The target was a GerMN domain-containing protein from Streptomyces.

Target sequence: MLGAALVACGVQPTGVIDAGEPASGLTRGMRLYYASDTGLRAVPVLDRESGSLDAVMKLLAQGPTAAERREGLTTLLHAPSGYAVTGDGPRVTVELEGPYWAEARDQVTGQLVCTLASFQSVSEAEVRADDVEVTISPGEGPDLGPLRCAEYLDG

Starting binder sequence: QKELDEAIAFFKKQIKQGPGGVKKQLRRQMKYFERYLERKLKKAKDKEKKKSLKSYIKTVKKLLKKLDQ

Structure prediction before any mutation:
Amino acid sequence: MLGAALVACGVQPTGVIDAGEPASGLTRGMRLYYASDTGLRAVPVLDRESGSLDAVMKLLAQGPTAAERREGLTTLLHAPSGYAVTGDGPRVTVELEGPYWAEARDQVTGQLVCTLASFQSVSEAEVRADDVEVTISPGEGPDLGPLRCAEYLDG
Amino acid sequence: QKELDEAIAFFKKQIKQGPGGVKKQLRRQMKYFERYLERKLKKAKDKEKKKSLKSYIKTVKKLLKKLDQ
């Protein structure tokens, strides 16, 4: 008896604007990680430009939106012009021309590691965020890593 | 140098606007930056560059005191 009701739904392909936003790239499902009073917090990237590792680094440096700042989020990432970020499957390398100004345990390091892991997990087939390893290679001082996002999450 | 000015501006902004719970980590970043400036001062040979680096170090020390207030 239920089959007839489906035809009566009256879905007309022309009369209703099916005008949701066009599907953006694969990265719309990723998360940005920002610092807070209680540790790292993840927010959805939504409509922000996130189509490359470079774009994601810029978002982290720009910091959270006004609404996200009102919720207590900030960025601790100072992104000077002298960096490069590259990804290869589950491995990400952040190269800096200068020193790295934080320790592996700091929230700013977690912002990098967790955000880049999220990007790789949505942009690379069969890459899980938990398996992403981030290495920070400064121009001065020792490399940090490999680092995994789980190291920065409570629980 | 322009990079140093940008770093100082970033630290000033975070001291003014940042959440209180990240002060410890911000202090650590500023201490690493101070250490970086001190290494550059050791390597510097030009007297005017030395004077400039000493001025940046003095500014960072002031910001560290302000952060602790």

All structures and all changes in binding described here were predicted by computation, and none was checked by experiment.

## Mutant 1

In the starting binder, the first parent, glutamine 25 was changed to threonine and tyrosine 32 to lysine, both in helix 2. Gln25 had touched target Leu76, Asp106 and Gln107, and Tyr32 had lain against target Trp101, Ala102 and Glu103. Predicted binding was essentially unchanged, and the parent was retained. Thr25 lost a hydrogen bond to the Gln107 backbone, while Lys32 formed a salt bridge with Glu103, so the effects may have cancelled.

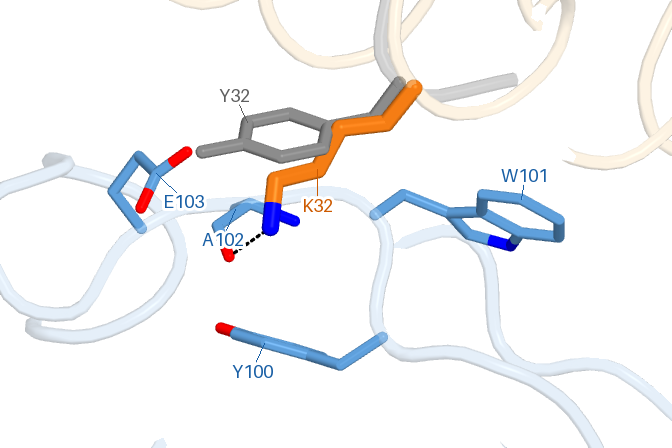
Tyrosine 32 to lysine beside target Trp101 and Glu103, with the old side chain gray, the new one orange and target residues blue. The close-ups each come from a single predicted structure, whose polar contacts are dashed; the text goes by what most predictions agree on, which may be fewer bonds.

## Mutant 2

Phenylalanine 11 to serine, at a helix 1 contact with target Trp101, was combined with glutamine 25 to arginine, beside target Leu76 and Gln107. Predicted binding was far weaker. No reliable complex could be modelled, so contacts could not explain the loss or assign it to either mutation.

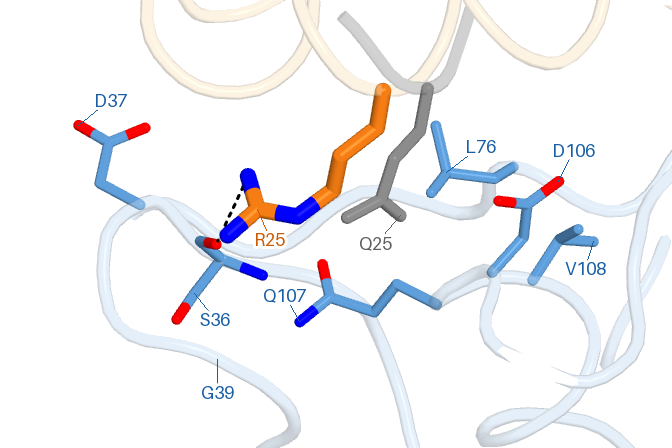
Glutamine 25 to arginine near target Leu76, Asp106 and Gln107.

## Mutant 3

In the loop between the binder's helices, proline 19 to leucine replaced a residue resting on target Thr74. Predicted binding stayed about level, and the mutation was not kept. Leu19 had no stable partner, although new hydrogen bonds elsewhere may have compensated.

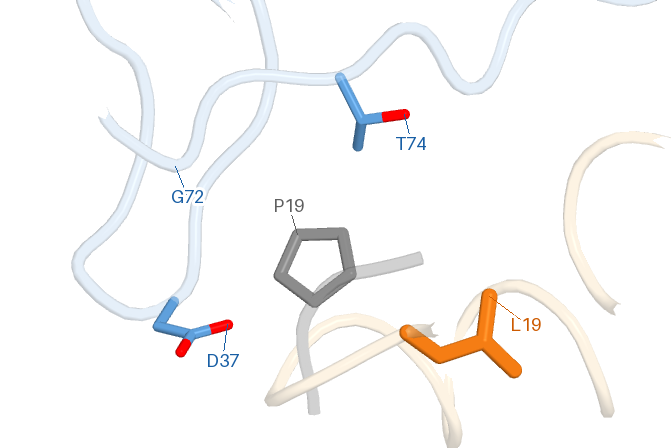
Proline 19 to leucine near target Asp37 and Thr74.

## Mutant 4

Phenylalanine 10 to tryptophan was paired with leucine 37 to phenylalanine. Phe10, in helix 1, had lain along target Leu76, Leu77 and His78, whereas Leu37, in helix 2, had no persistent target contact. Predicted binding was stronger, and this mutant became the parent. Trp10 met the same loop residues, and Phe37 remained off the interface. The larger indole ring plausibly covered the loop better, but the two mutations were not tested separately.

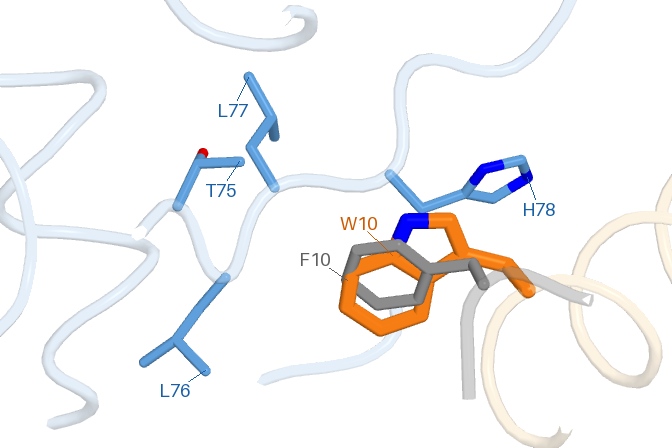
Phenylalanine 10 to tryptophan beside target Leu76, Leu77 and His78.

## Mutant 5

Tyrosine 32 to valine altered the helix 2 residue facing target Trp101, Ala102 and Glu103. Predicted binding became far stronger, and the mutation was carried forward. Val32 kept those neighbours, while binder Gln25 gained a hydrogen bond to the backbone of target Gln107 and binder Arg28 settled against target Arg105. A compact side chain probably let the helix sit more snugly on this loop.

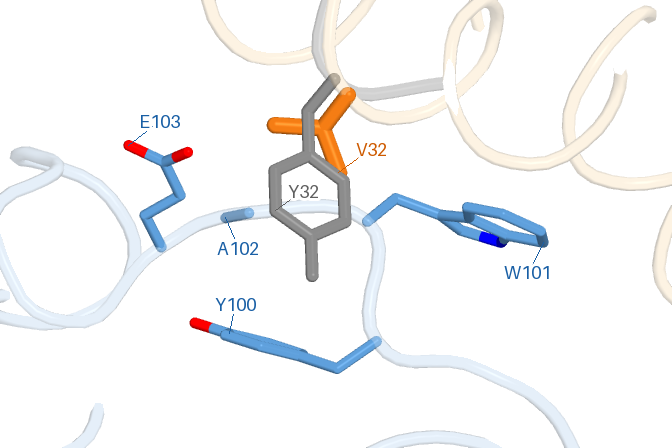
Tyrosine 32 to valine facing target Trp101, Ala102 and Glu103.

## Mutant 6

Tryptophan 10 to tyrosine changed the ring lying along target Leu76, Leu77 and His78. Binding was predicted to be far weaker. The binder shifted, Tyr10 reached only target Thr75 and His78, and binder Val22 left target Ala35 and Ser36. The smaller, more polar ring appeared to be a poorer anchor.

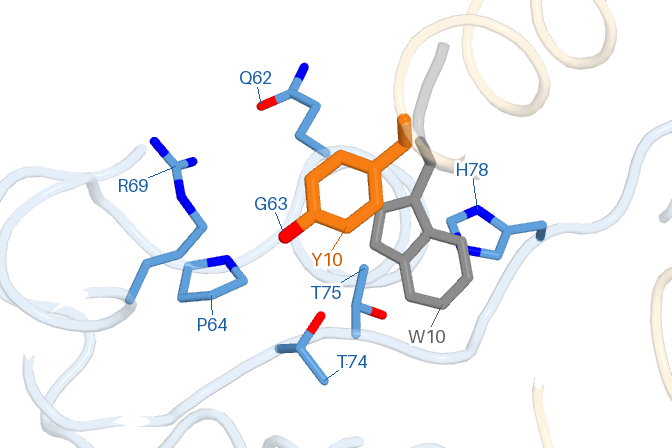
Tryptophan 10 to tyrosine near target Thr75 and His78, with the old binder laid onto the new pose.

## Mutant 7

Glutamine 25 to threonine was made together with valine 32 to tyrosine. Gln25 had contacted target Leu76 and Gln107, and Val32 the target loop from Trp101 to Glu103. The pair weakened predicted binding greatly. Thr25 lost Gln107 and its backbone hydrogen bond, while Tyr32 touched the same residues as valine. Reversing the mutation of mutant 5 probably explained much of the loss, leaving the threonine's share uncertain.

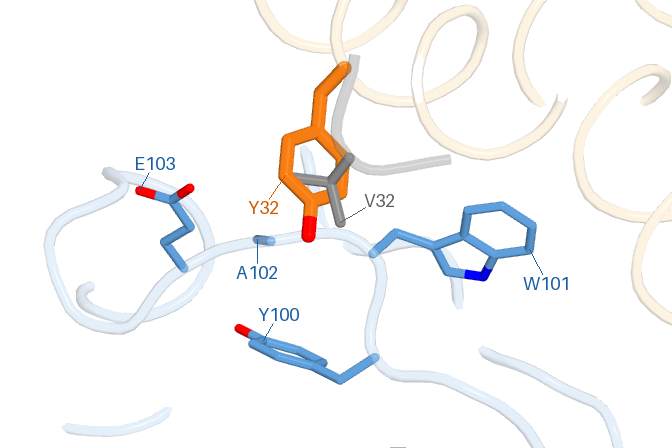
Valine 32 to tyrosine facing target Trp101, Ala102 and Glu103.

## Mutant 8

Helix 2 received arginine 28 to lysine and phenylalanine 33 to valine. Arg28 had formed a salt bridge with target Asp106 while lying against target Arg105, and Phe33 had touched target Trp101. Predicted binding hardly moved, so the parent stayed. Val33 still reached Trp101, but Lys28 only grazed Asp106. Reduced repulsion from Arg105, or new hydrogen bonds between binder Glu6 and target Ser81, may have offset the lost bridge.

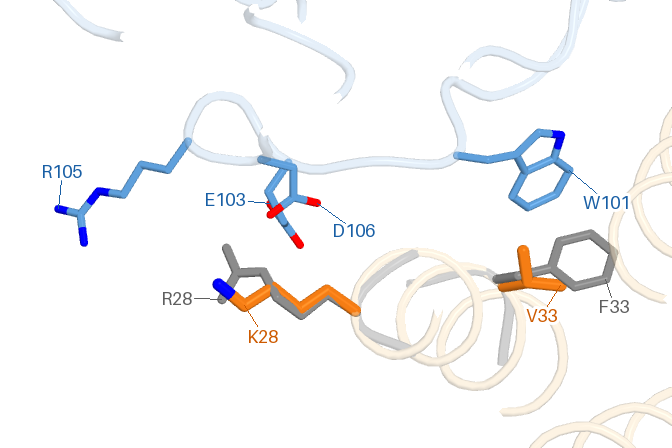
Arginine 28 to lysine and phenylalanine 33 to valine near target Trp101, Arg105 and Asp106.

## Mutant 9

Further along helix 2, lysine 40 to tyrosine replaced a salt-bridge partner of target Glu140. Predicted binding was weaker. Tyr40 touched Glu140 and hydrogen-bonded to it, but binder Tyr36 lost its own bond to that residue. A neutral hydroxyl seemed a poor substitute for a positive charge.

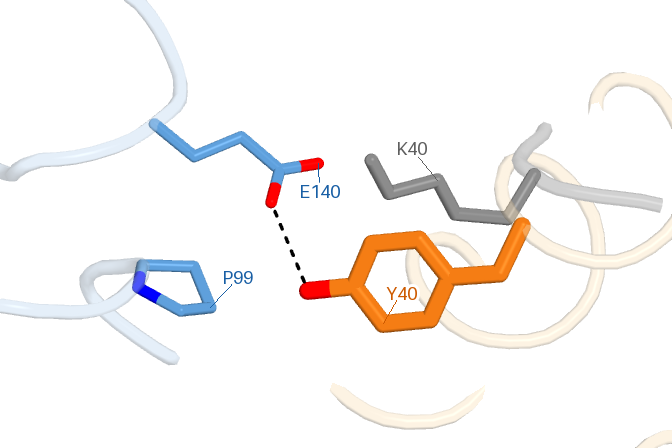
Lysine 40 to tyrosine near target Pro99 and Glu140.

## Mutant 10

Arginine 35 to glutamate reversed the charge of a helix 2 residue paired with target Glu103. The result was weaker predicted binding. Glu35 made no lasting target contact, and the hydrogen bond from binder Gln25 to target Gln107 disappeared. The likely cause was the exchange of a salt bridge for repulsion between carboxylates.

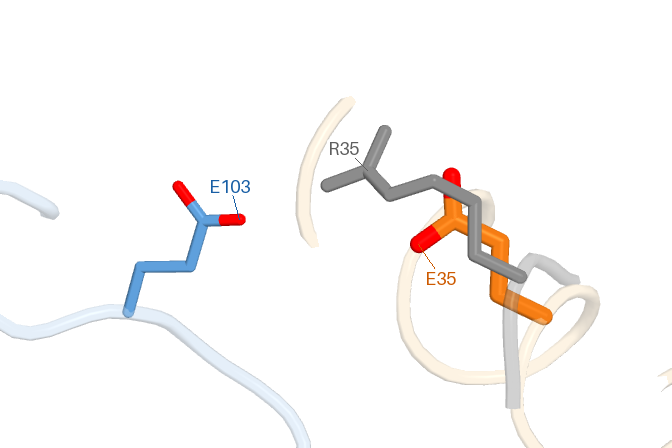
Arginine 35 to glutamate near target Glu103.

## Mutant 11

Tryptophan 10 to tyrosine, along target Leu76 to His78, was combined with arginine 28 to leucine, at the salt bridge with target Asp106. Predicted binding was far weaker than the parent's. Tyr10 kept its neighbours and hydrogen-bonded to the Leu76 backbone, but uncharged Leu28 scarcely reached Asp106, and binder Leu26 lost Leu76. Since Tyr10 alone had been very costly, the leucine's effect could not be judged.

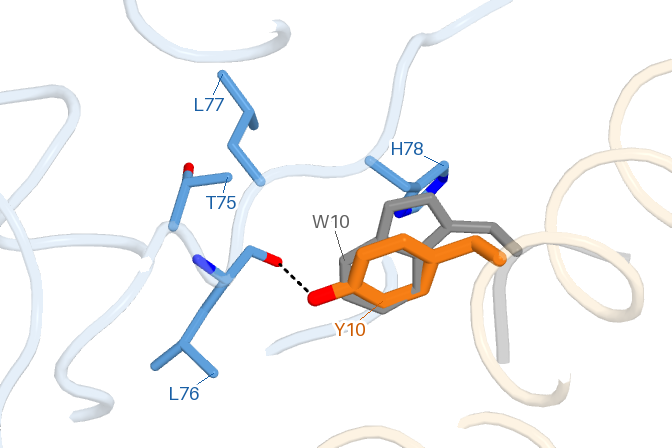
Tryptophan 10 to tyrosine beside target Leu76, Leu77 and His78.

## Mutant 12

Valine 22 to tyrosine enlarged a binder loop residue nestled among target Ala35, Ser36, Thr74 and Leu76. Predicted binding weakened sharply. Tyr22 retained only Thr74, and binder Leu26 came away from Leu76, suggesting that the ring was too bulky for this niche.

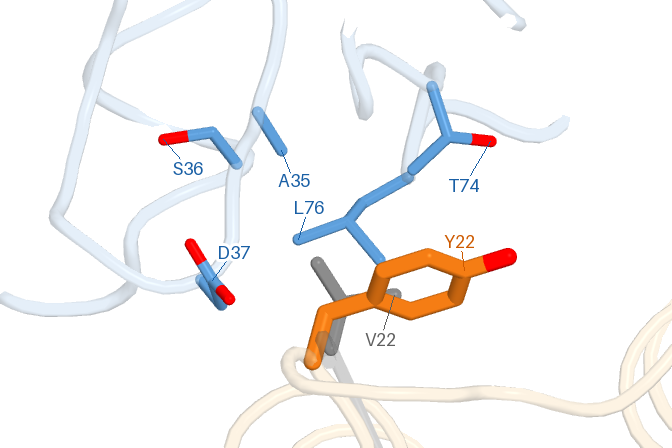
Valine 22 to tyrosine near target Ala35, Ser36, Thr74 and Leu76.

## Mutant 13

Helix 1 received glutamate 6 to tyrosine and alanine 7 to methionine. Glu6 had brushed target His78, Pro80 and Ser81, and Ala7 had sat against target Trp101. Much weaker binding was predicted. Tyr6 found no steady partner, Met7 met His78 instead of Trp101, and binder Leu4 also lost Trp101. Methionine may have been too long for alanine's space, though neither mutation was isolated.

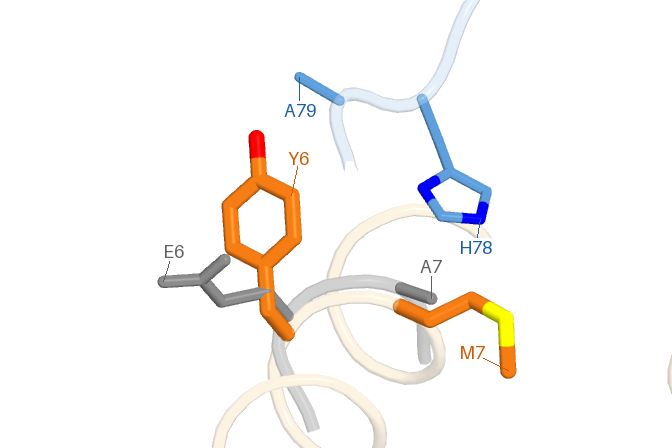
Glutamate 6 to tyrosine and alanine 7 to methionine near target His78 and Ala79, with the old binder laid onto the new pose.

## Mutant 14

Tryptophan 10 to glutamine placed a flexible amide where the indole had met target Leu76, Leu77 and His78. Predicted binding was far weaker. The binder moved, and Gln10 kept only His78. As with tyrosine, this suggested that the loop favored a broad, largely nonpolar surface.

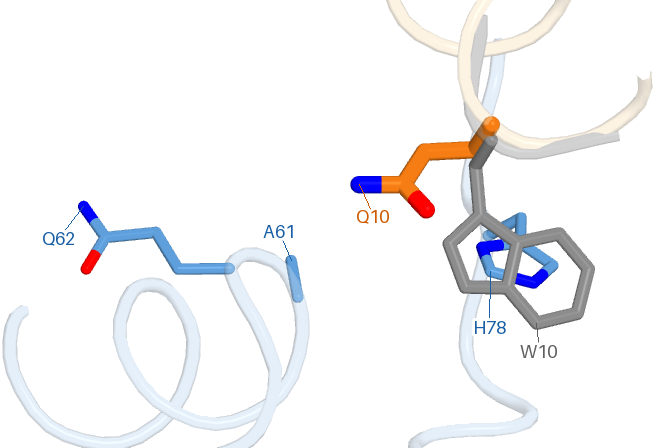
Tryptophan 10 to glutamine near target Gln62 and His78, with the old binder laid onto the new pose.

## Mutant 15

Glutamate 3 to tyrosine, which removed a helix 1 charge close to the like-charged target Glu97, accompanied tryptophan 10 to tyrosine at target Leu76 to His78. This mutant had far weaker predicted binding. Tyr3 contacted target Ser81, Gly82 and Glu97, and Tyr10 gained target Thr75 but lost Leu77. Binder Leu4 and Val22 lost contacts as in mutant 6, so any benefit from Tyr3 apparently could not make up for the tryptophan.

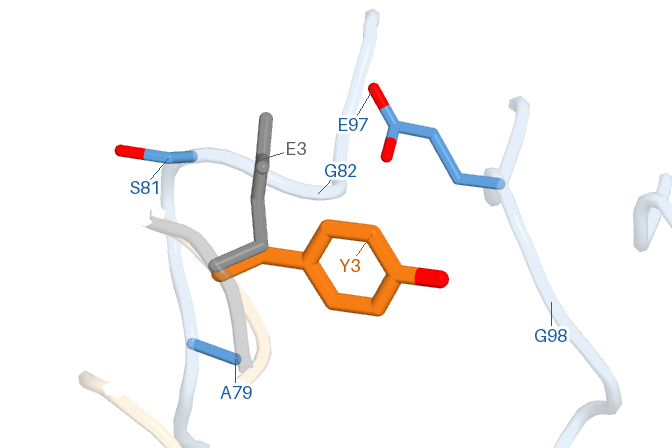
Glutamate 3 to tyrosine near target Ser81, Gly82 and Glu97, with the old binder laid onto the new pose.

## Mutant 16

Valine 22 to glutamine put a polar side chain among target Ala35, Ser36, Thr74 and Leu76. Predicted binding was weaker. Gln22 kept all these contacts and added a hydrogen bond to the Ser36 backbone, so contacts alone did not explain the result. Stripping water from the amide may have cost more than the bond returned.

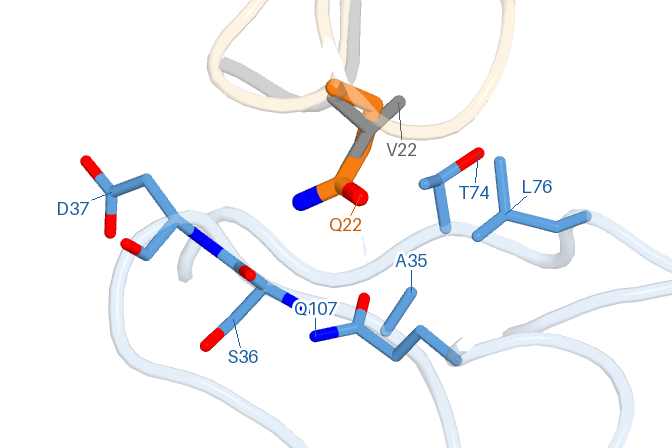
Valine 22 to glutamine among target Ala35, Ser36, Thr74 and Leu76.

## Mutant 17

Phenylalanine 33 to methionine changed a helix 2 contact with target Trp101. Predicted binding was stronger, and the mutation was kept. Met33 still touched Trp101, binder Phe11 now joined it there, and binder Pro19 regained target Thr74. The flexible side chain may have let neighbouring residues fit more closely around the target's indole.

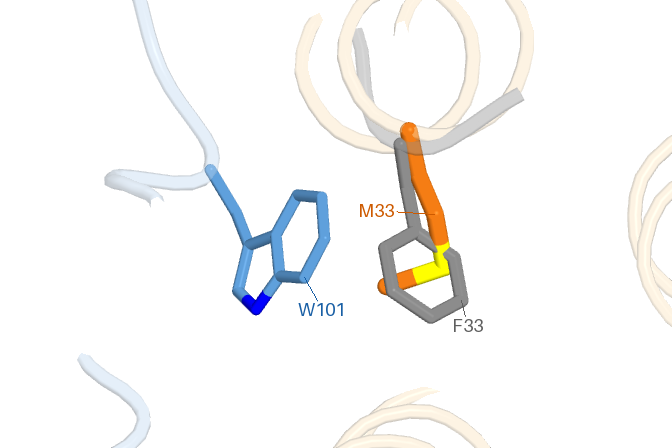
Phenylalanine 33 to methionine beside target Trp101.

## The resulting design

Mutant 17 was the best design overall, with far stronger predicted binding than the starting binder. It carried phenylalanine 10 to tryptophan, tyrosine 32 to valine, phenylalanine 33 to methionine and leucine 37 to phenylalanine.

Final sequence: QKELDEAIAWFKKQIKQGPGGVKKQLRRQMKVMERYFERKLKKAKDKEKKKSLKSYIKTVKKLLKKLDQ

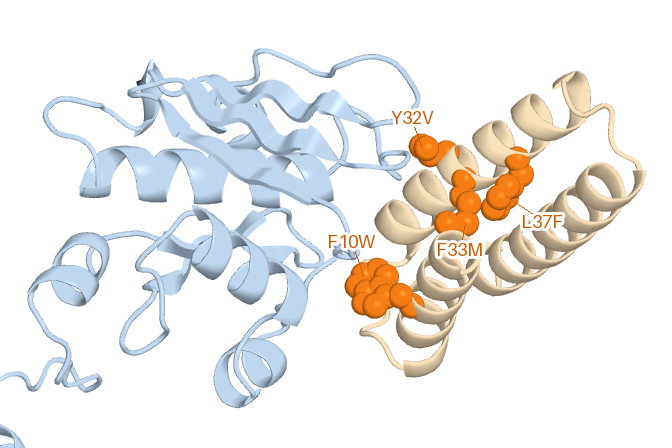
The final complex, with the target pale blue, the binder pale orange and side chains that differ from the start as orange spheres.

The predictions favored a binder that fitted closely around two largely nonpolar features of the target, the loop from Thr74 to His78 and the side chain of Trp101. At the loop, binder position 10 did best as tryptophan and poorly as tyrosine or glutamine, while position 22 preferred compact valine to a bulky or polar residue. Around Trp101, binder Leu4, Ala7, Phe11 and Tyr36 were best accompanied by a small nonpolar valine at position 32 and a flexible methionine at position 33, rather than aromatic rings at either.

Polar contacts completed the modelled interface. Binder Gln25 and Gln29 hydrogen-bonded to the target backbone, and binder Arg28, Arg35 and Lys40 paired with target Asp106, Glu103 and Glu140, respectively. The predictions favored keeping positive charges at positions 35 and 40, with less clear evidence for the bridge at 28, and disfavored trading a salt bridge or a well-fitted nonpolar side chain for a new hydrogen bond.